Nanobody mutations against an HTH dtxR-type domain-containing protein

The target is a bacterial HTH dtxR-type domain-containing protein.

Target sequence: MNLGKSLEDYLETVLILQNKQGCVRSVDIACHMNFSKPSVCHAVKVLKEKGLLTMDAKGMLYLTATGRECAEKIYERHQFFTEQLVAAGVDEATAEQDACRIEHAISDTSFRKLKEKVGKGQ

Starting nanobody, numbered sequentially along the chain: QVQLVESGGGLVQPGGSLRLSCAASGFTFSMYWMIWVRQAPGKGPEWIAYIGFTGARIRDDSTKGRFTISRDNAKNTLYLQMTSLKPEDTALYYCARSMRLSGGDDYRGPGTQVTVSS

A model of the two together, with the target as the first chain:
């Protein structure tokens, strides 16, 4: 599934915050991404409509099984590209910024092939 | 529940070697950057080395050459091989995890004491 950069960034952010603090609210996403509350509310609504998030009566956000699969896939790409860029000598801040761009642009086929080639050194 | 349990610390003479281990449980170990951090009494934490899930290493001071971070994802274990130890290396050593390189650690173990004394 290709949701585009914006929605994928929101899903990845929910995954990160859930691991860090357990409970996730829209305000936590707004703070983390430095986005306005109305923009975050709109994105959460879209992700709920797509079946990727749920919200309970107290306003706490949860990844669905499908939402978690999408978030973990994007996170895996982020990890991989960050590691490869650092190994190549790119400074840490630049590596993470570039990884954030690449992780949404690469096809699954290209990522799988590249990961297989690099994985020979494990 | 997330657990990180360090071991391998102790008293060692200057010039000696130690190998620290960190056993991880309660989370998907391979999804995280793993980190060795040390803290001497009265000082702030010092991030010694990071290792990514594919084994890429980032060392705080690569010119030292004395400490080597490694991981075994099959055993959920992080390692720190320390050689040529100096009294300045005396500290509490703990492992930590992080999802992002820039985000700081989100869980730390209780640590293992390393004391280097003649």
């Amino acid at each position: 599934m290709n949701l585009g950069k914006s929605l994928e960034d929101y899903l990845e952010t929910v995954l990160i915050l859930q691991n860090k603090q357990g409970c996730v609210r829209s305000v936590d996403i707004a703070c983390h991404m430095n986005f306005s509350k109305p923009s975050v509310c709109h994105a959460v609504k879209v992700l709920k409509e797509k079946g990727l998030l749920t919200m309970d009566a107290k306003g706490m956000l949860y990844l669905t099984a499908t939402g978690r699969e999408c978030a973990e896939k994007i996170y895996e790409r982020h990890q991989f590209f960050t590691e490869q860029l650092v190994a190549a000598g790119v400074d840490e801040a630049t590596a993470e910024q570039d990884a954030c761009r690449i992780e949404h642009a690469i096809s699954d086929t290209s990522f799988r092939k590249l990961k297989e080639k690099v994985g020979k050194g494990q | 529940q997330v657990q990180l349990v360090e071991s391998g610390g102790g008293l060692v003479q200057p010039g000696g070697s130690l190998r620290l281990s960190c056993a991880a449980s309660g989370f998907t170990f391979s999804m995280y950057w793993m980190i060795w951090v040390r803290q001497a009494p009265g000082k702030g934490p010092e991030w010694i080395a990071y290792i990514g899930f594919t084994g890429a290493r980032i060392r705080d001071d690569s010119t030292k050459g004395r400490f080597t971070i490694s991981r075994d994802n099959a055993k959920n274990t992080l390692y720190l091989q320390m050689t040529s130890l100096k009294p300045e290396d005396t500290a509490l050593y703990y492992c930590a995890r992080s999802m992002r390189l820039s985000g700081g650690d989100d869980y730390r173990g209780p640590g293992t004491q390393v004391t280097v004394s003649s």

All structures and binding effects here are computed predictions that experiments would have to confirm.

1. What does I58K, in the binder's CDR2 loop, do to the starting design? Result: Computed binding stays about level, and the start remains the working design. Ile58 rests against the target's Val86 and Glu92. Lys58 gives up Val86 but forms a salt bridge with Glu92, which also gains a hydrogen bond from binder Tyr50. The new polar contacts may simply offset the lost nonpolar one.

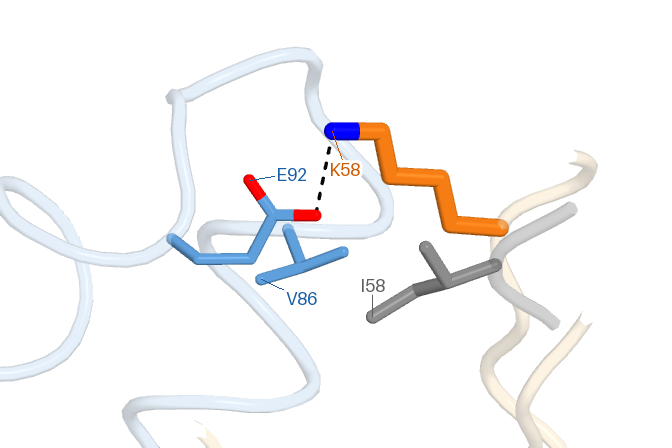
I58K beside target Val86 and Glu92, with the old side chain gray, the new one orange and target residues blue. These views use one predicted model apiece and draw its polar contacts as dashes; the text counts only contacts that most of the models share.

2. How does L101F, in CDR3, compare with the working design? Result: It scores below it. Leu101 lies against the target's Glu92 and Glu96, and its backbone hydrogen-bonds to Glu96. The candidate cannot be placed reliably on the target, so its contacts are unknown. A larger, rigid ring may fit poorly where leucine sits.

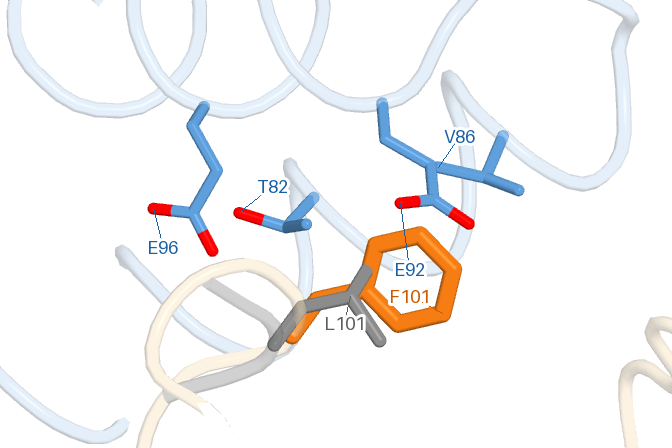
L101F with target Thr82, Val86, Glu92 and Glu96.

3. What happens with the CDR3 pair M99L/S102Y? Result: Computed binding goes down. Met99 nestles among the target's Leu15, Ile16, Asn19 and Tyr75, while Ser102 hydrogen-bonds to target Glu96. No dependable model of the new complex emerges. Either a branched leucine in place of flexible methionine or a bulky tyrosine in place of serine could be responsible.

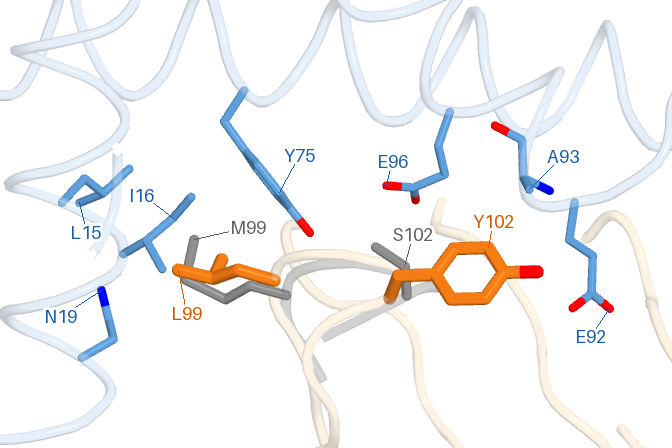
M99L/S102Y with target residues including Leu15, Ile16, Tyr75 and Glu96.

4. What does S102Y do alone? Result: It is predicted to bind more weakly than the working design, so this mutation is unfavorable even without M99L. Ser102 bonds to target Glu96 through both its backbone and its hydroxyl. Tyrosine's placement is uncertain, but its hydroxyl sits much farther from the backbone and probably cannot reproduce that compact arrangement.

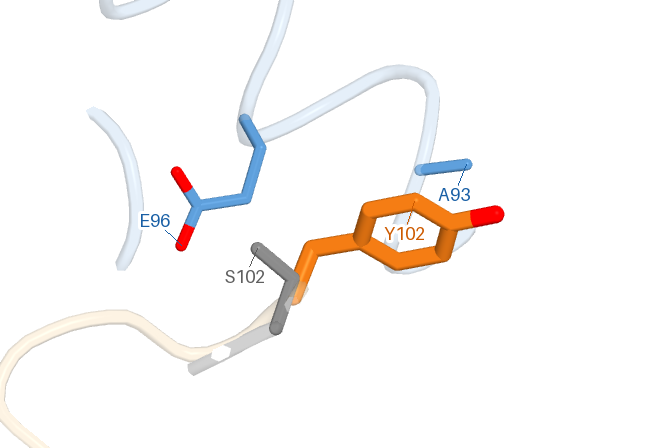
S102Y with target Ala93 and Glu96.

5. How does the CDR3 combination L101R/D106E fare? Result: It scores far below the working design. Leu101 touches the target's Glu92 and Glu96, and Asp106 touches target Lys20. Arginine near acids and glutamate near lysine look reasonable by charge, yet the candidate has no reliable bound arrangement. The longer side chains may not fit, though their effects cannot be separated here.

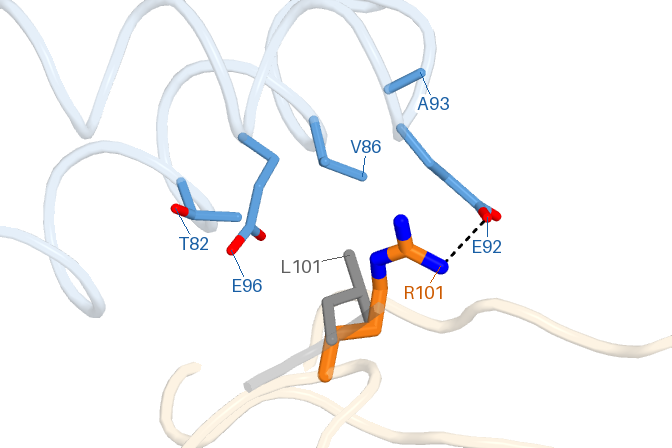
L101R with target residues including Thr82, Val86, Glu92 and Glu96.

6. What follows from Y32E/L101F, spanning CDR1 and CDR3? Result: The modelled interaction gets much weaker. The pair removes the Tyr32 side chain that hydrogen-bonds to target Asn19, along with the leucine beside target Glu92 and Glu96. The new contacts are unresolved. Since L101F alone costs less, Y32E probably adds a penalty, perhaps because glutamate cannot match tyrosine's reach.

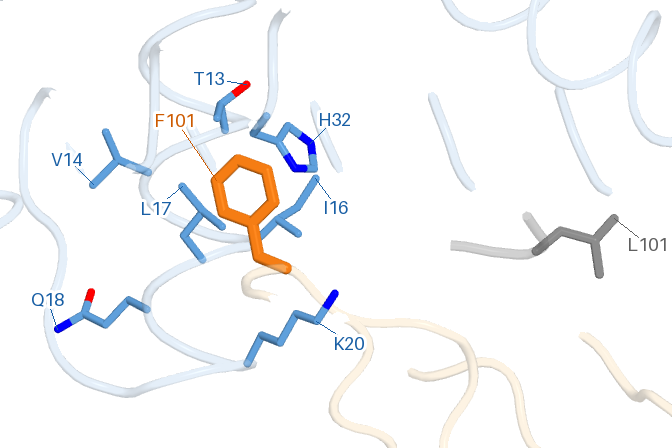
L101F in the candidate overlaid on the earlier design's pose, with target residues including Ile16, Lys20 and His32.

7. Where does M31N/R100Y, also in CDR1 and CDR3, stand? Result: The pair is expected to hurt binding. Met31 leans on target Tyr75, with backbone hydrogen bonds to Tyr75 and Gln79. Arg100 forms a salt bridge with target Glu12 and contacts Ile16 and His78. Losing methionine's packing or arginine's charge could matter, but the candidate's structure is too uncertain to say which.

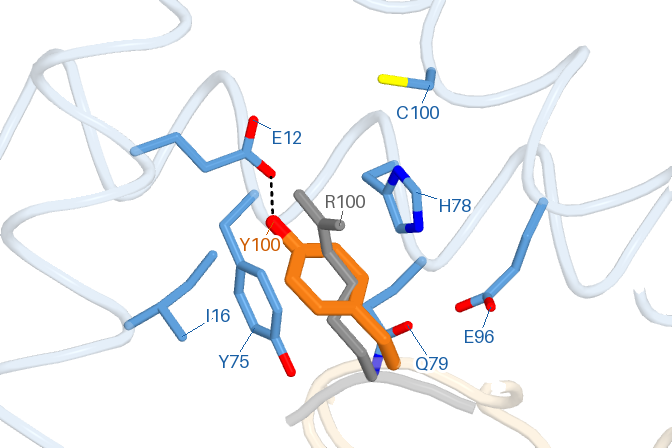
R100Y with target residues including Glu12, Ile16, Tyr75 and His78.

8. What is the effect of F53N in CDR2? Result: Computed binding goes up sharply, and this becomes the working design. Phe53 presses against the target's Gln79 and Phe80. Asn53 drops that packing but keeps the backbone hydrogen bond to target Glu83. Meanwhile, target Gln79 trades a hydrogen bond with binder Trp33 for one with the backbone of binder Ser30. A smaller, polar residue may let the loops settle better, although the contacts do not fully explain so large a gain.

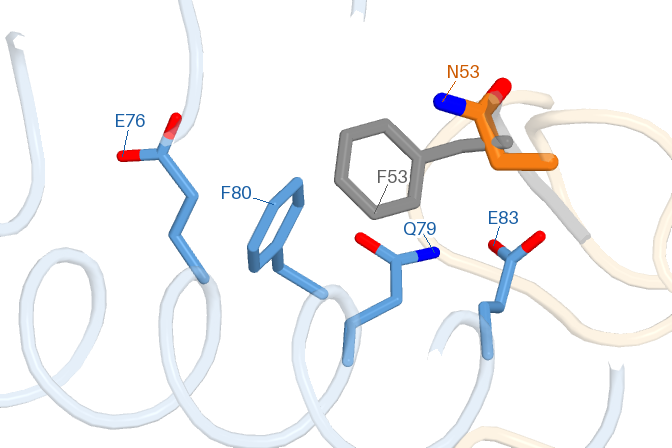
F53N with target Glu76, Gln79, Phe80 and Glu83.

9. How does the working design respond to M31L/G52R, in CDR1 and CDR2? Result: It is predicted to bind much more weakly. Met31 lies against target Tyr75, and Gly52 only grazes target Glu83. Arginine might be expected to pair with that acid, but no trustworthy placement is found. There may be little room at position 52, and M31L could also contribute.

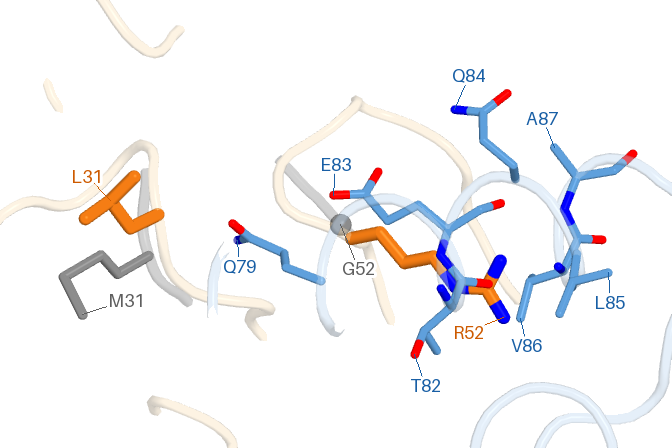
M31L/G52R overlaid on the earlier design's pose, with target residues including Gln79, Glu83 and Val86.

10. What does N53L do in CDR2? Result: The modelled interaction gets weaker. Leu53 keeps the backbone bond to target Glu83 and restores packing against Gln79 and Phe80. Elsewhere, CDR1 gains some packing, but binder Ser30 and Met31 lose backbone bonds to target Gln79 and Tyr75, respectively. Both leucine and phenylalanine trail asparagine, suggesting that nonpolar bulk here costs more than its contacts return.

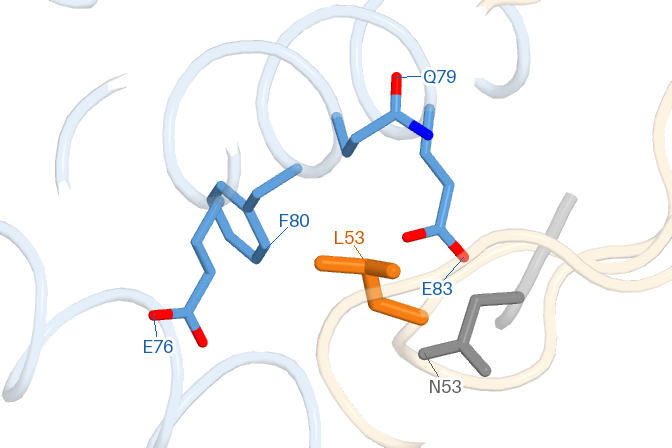
N53L with target Glu76, Gln79, Phe80 and Glu83.

11. How does G52K, in CDR2, fare? Result: Computed binding goes down steeply. Gly52 makes only glancing contact with target Glu83, and the lysine candidate cannot be positioned with confidence. Together with the G52R pair, this suggests that a long side chain crowds the site or distorts the loop, despite the opposite charge nearby.

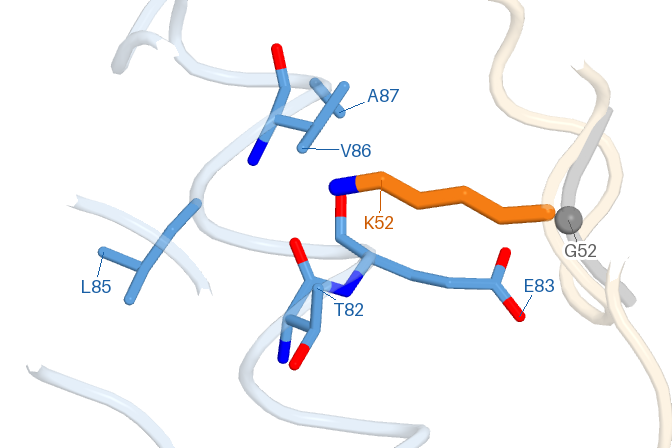
G52K overlaid on the earlier design's pose, with target residues including Thr82, Glu83 and Val86.

12. What about L101R by itself in CDR3? Result: It scores far below the working design. In that design, Leu101 sits against the target's Thr82 and Glu92, with its backbone bonded to Glu96. Arginine's contacts cannot be assigned reliably. As phenylalanine also fares poorly, leucine's size and shape probably matter more than matching the neighboring negative charges.

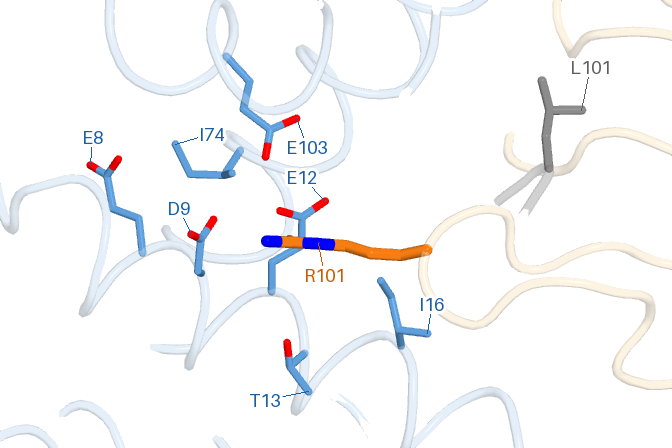
L101R overlaid on the earlier design's pose, with target residues including Asp9, Glu12 and Ile16.

13. What comes of W33H/I58E, in CDR1 and CDR2? Result: The pair is expected to hurt binding considerably. Trp33 covers the target's Thr82 and Glu83, while Ile58 meets target Val86 and Glu92. The new interface is uncertain. Histidine offers less surface than tryptophan, and Glu58 could repel Glu92, but neither effect is isolated.

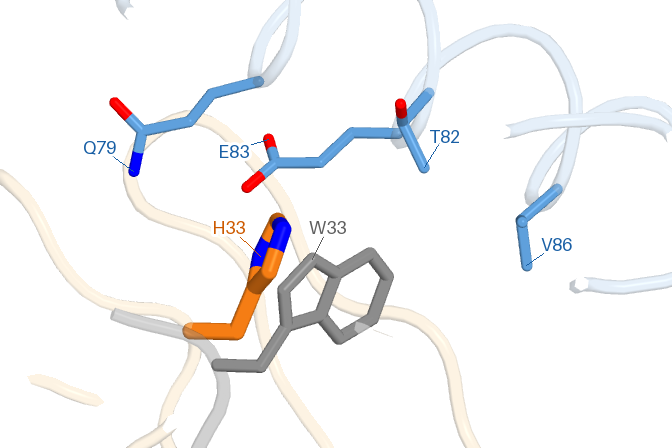
W33H with target Gln79, Thr82, Glu83 and Val86.

14. How does R100K/L101I in CDR3 compare? Result: The modelled interaction gets much weaker. Lys100 still touches the target's Ile16, His78 and Glu96, but lacks arginine's salt bridge to Glu12. Ile101 keeps the backbone bond to target Glu96 while its packing shifts from Thr82 to Glu96. The lost bridge is a plausible cause, as is isoleucine's branching near the backbone. Even chemically similar residues need not be interchangeable.

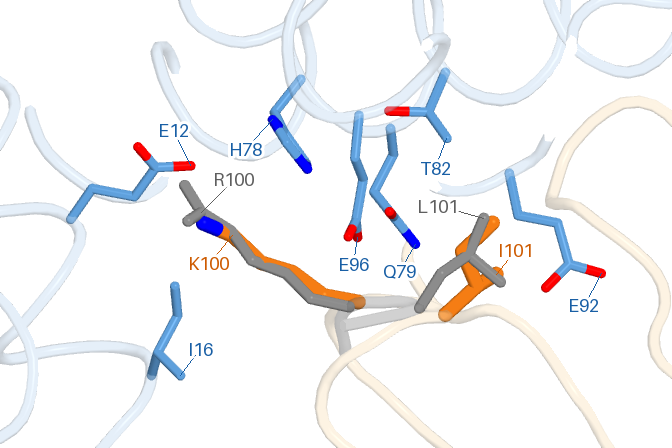
R100K/L101I with target residues including Glu12, His78, Thr82 and Glu96.

15. What does I58N change in CDR2? Result: Computed binding is essentially unchanged, and the mutation is not carried forward. Asn58 gives up isoleucine's packing against target Val86 and Glu92 and finds no lasting partner. Binder Tyr50 again engages Glu92, while CDR3 loses some packing. With lysine also tolerated, position 58 appears dispensable, perhaps because Tyr50 compensates.

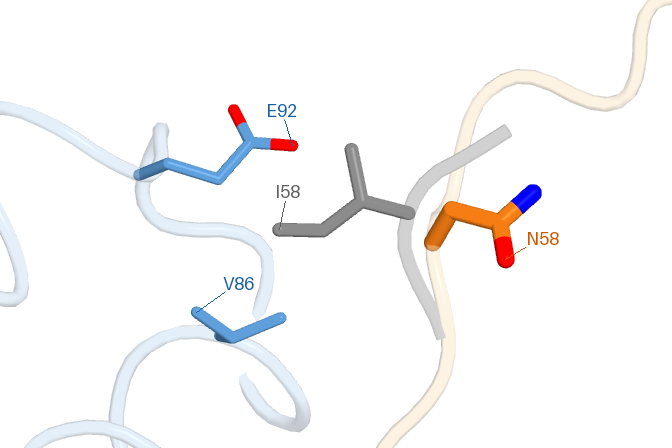
I58N with target Val86 and Glu92.

16. What is the effect of R97G at the base of CDR3? Result: The candidate is predicted to bind more weakly. Arg97 only brushes target Asn19, and Gly97 has no persistent contact. Farther away, binder Tyr50 gains contacts, but Thr54 and Ala56 lose packing against target Glu83, and binder Ser30 loses its bond to target Gln79. Arg97 may support the loop's shape, which flexible glycine would loosen.

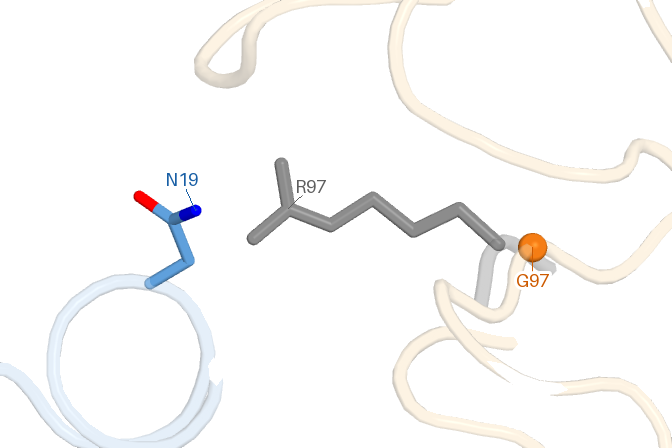
R97G with target Asn19.

17. How does R100Y do alone in CDR3? Result: It scores below the working design. Tyr100 retains packing against the target's Ile16, His78 and Glu96 and adds Tyr75, but the salt bridge to Glu12 becomes a hydrogen bond from a neutral hydroxyl. Since lysine also misses that bridge, the site seems to favor arginine's combination of charge and reach.

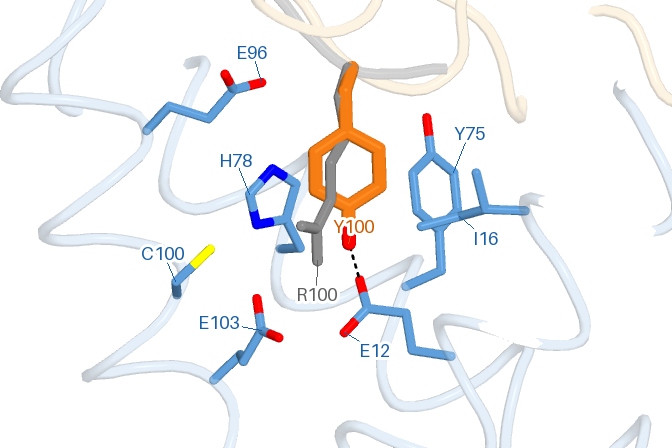
R100Y with target residues including Glu12, Ile16, Tyr75 and His78.

18. What happens with M31S/N53S, in CDR1 and CDR2? Result: Computed binding goes down a long way. Ser31 keeps the backbone bond to target Gln79 but loses both packing and backbone bonding to Tyr75. Ser53 adds a side-chain hydrogen bond to target Glu83, while binder Ser30 loses its bond to Gln79. The loss at Tyr75 may outweigh the added bond, though neither mutation is tested alone.

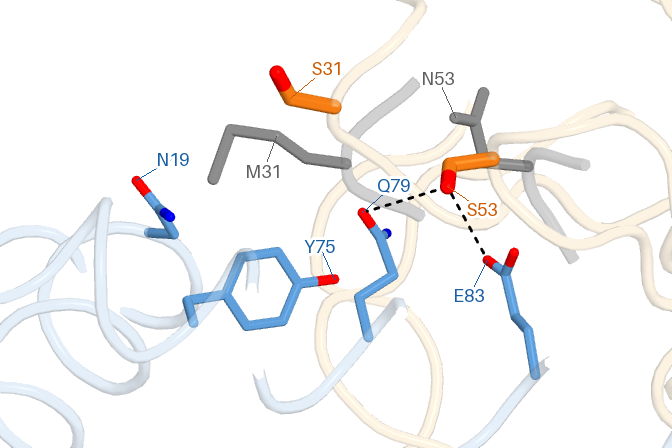
M31S/N53S with target Asn19, Tyr75, Gln79 and Glu83.

19. What does G55L/G103E do, in CDR2 and CDR3? Result: The candidate is predicted to bind more tightly and becomes the working design. Gly55 scarcely reaches target Glu83, whereas Leu55 bonds to it through the backbone and lies across Glu83, Val86 and Ala87. Gly103 just skims target Lys20, whereas Glu103 forms a salt bridge and a backbone bond with it, hydrogen-bonds to His32 and touches Ile16. Binder Thr54 and Ala56 lose packing against Glu83. Both new side chains appear to suit underused surfaces, but their shares of the gain are unknown.

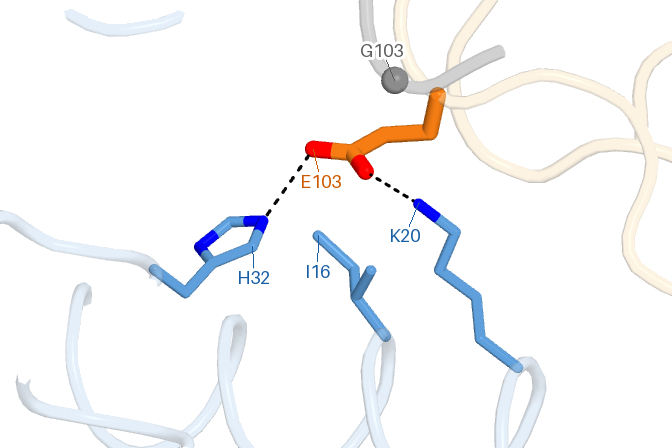
G103E with target Ile16, Lys20 and His32.

The best design overall carries F53N/G55L/G103E. It scores far above the start, and its interface is modelled with confidence.

Final sequence: QVQLVESGGGLVQPGGSLRLSCAASGFTFSMYWMIWVRQAPGKGPEWIAYIGNTLARIRDDSTKGRFTISRDNAKNTLYLQMTSLKPEDTALYYCARSMRLSEGDDYRGPGTQVTVSS

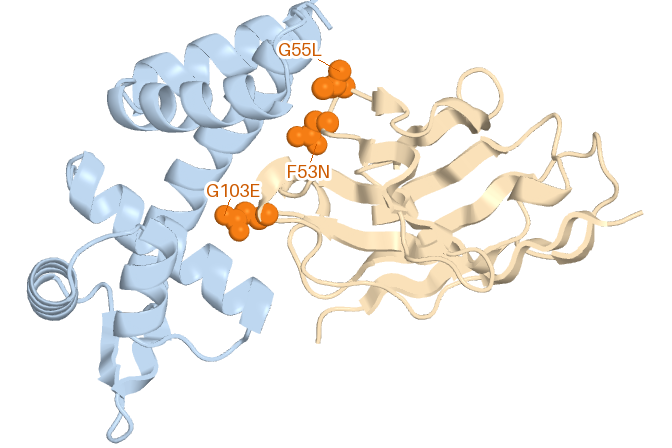
The whole final complex, with the target pale blue, the binder pale orange and the side chains of F53N/G55L/G103E as orange spheres.

The predictions favor a binder that meets this helical, largely acidic surface with well-fitted side chains. In CDR3, that means flexible, nonpolar Met99 against the target's Leu15, Ile16 and Tyr75, and Arg100 reaching target Glu12. Leu101 and small, polar Ser102 hold target Glu96. In CDR1, the favored designs keep Met31 on target Tyr75, Tyr32 bonded to target Asn19 and the broad ring of Trp33 over target Thr82 and Glu83.

In CDR2, the predictions prefer asparagine at 53 to leucine or phenylalanine, with the backbone of residues 53 to 55 bonding to target Glu83. Nonpolar Leu55 beside target Val86 and Ala87 and acidic Glu103 beside target Lys20 are favored as a pair. Binder position 58 accepts isoleucine, lysine or asparagine about equally.

The predictions disfavor aromatic replacements at binder positions 100 to 102, glycine at 97, and long basic side chains at 52 or 101. Even on this acidic target, positive charge appears useful only where the side chain has room and can reach its partner.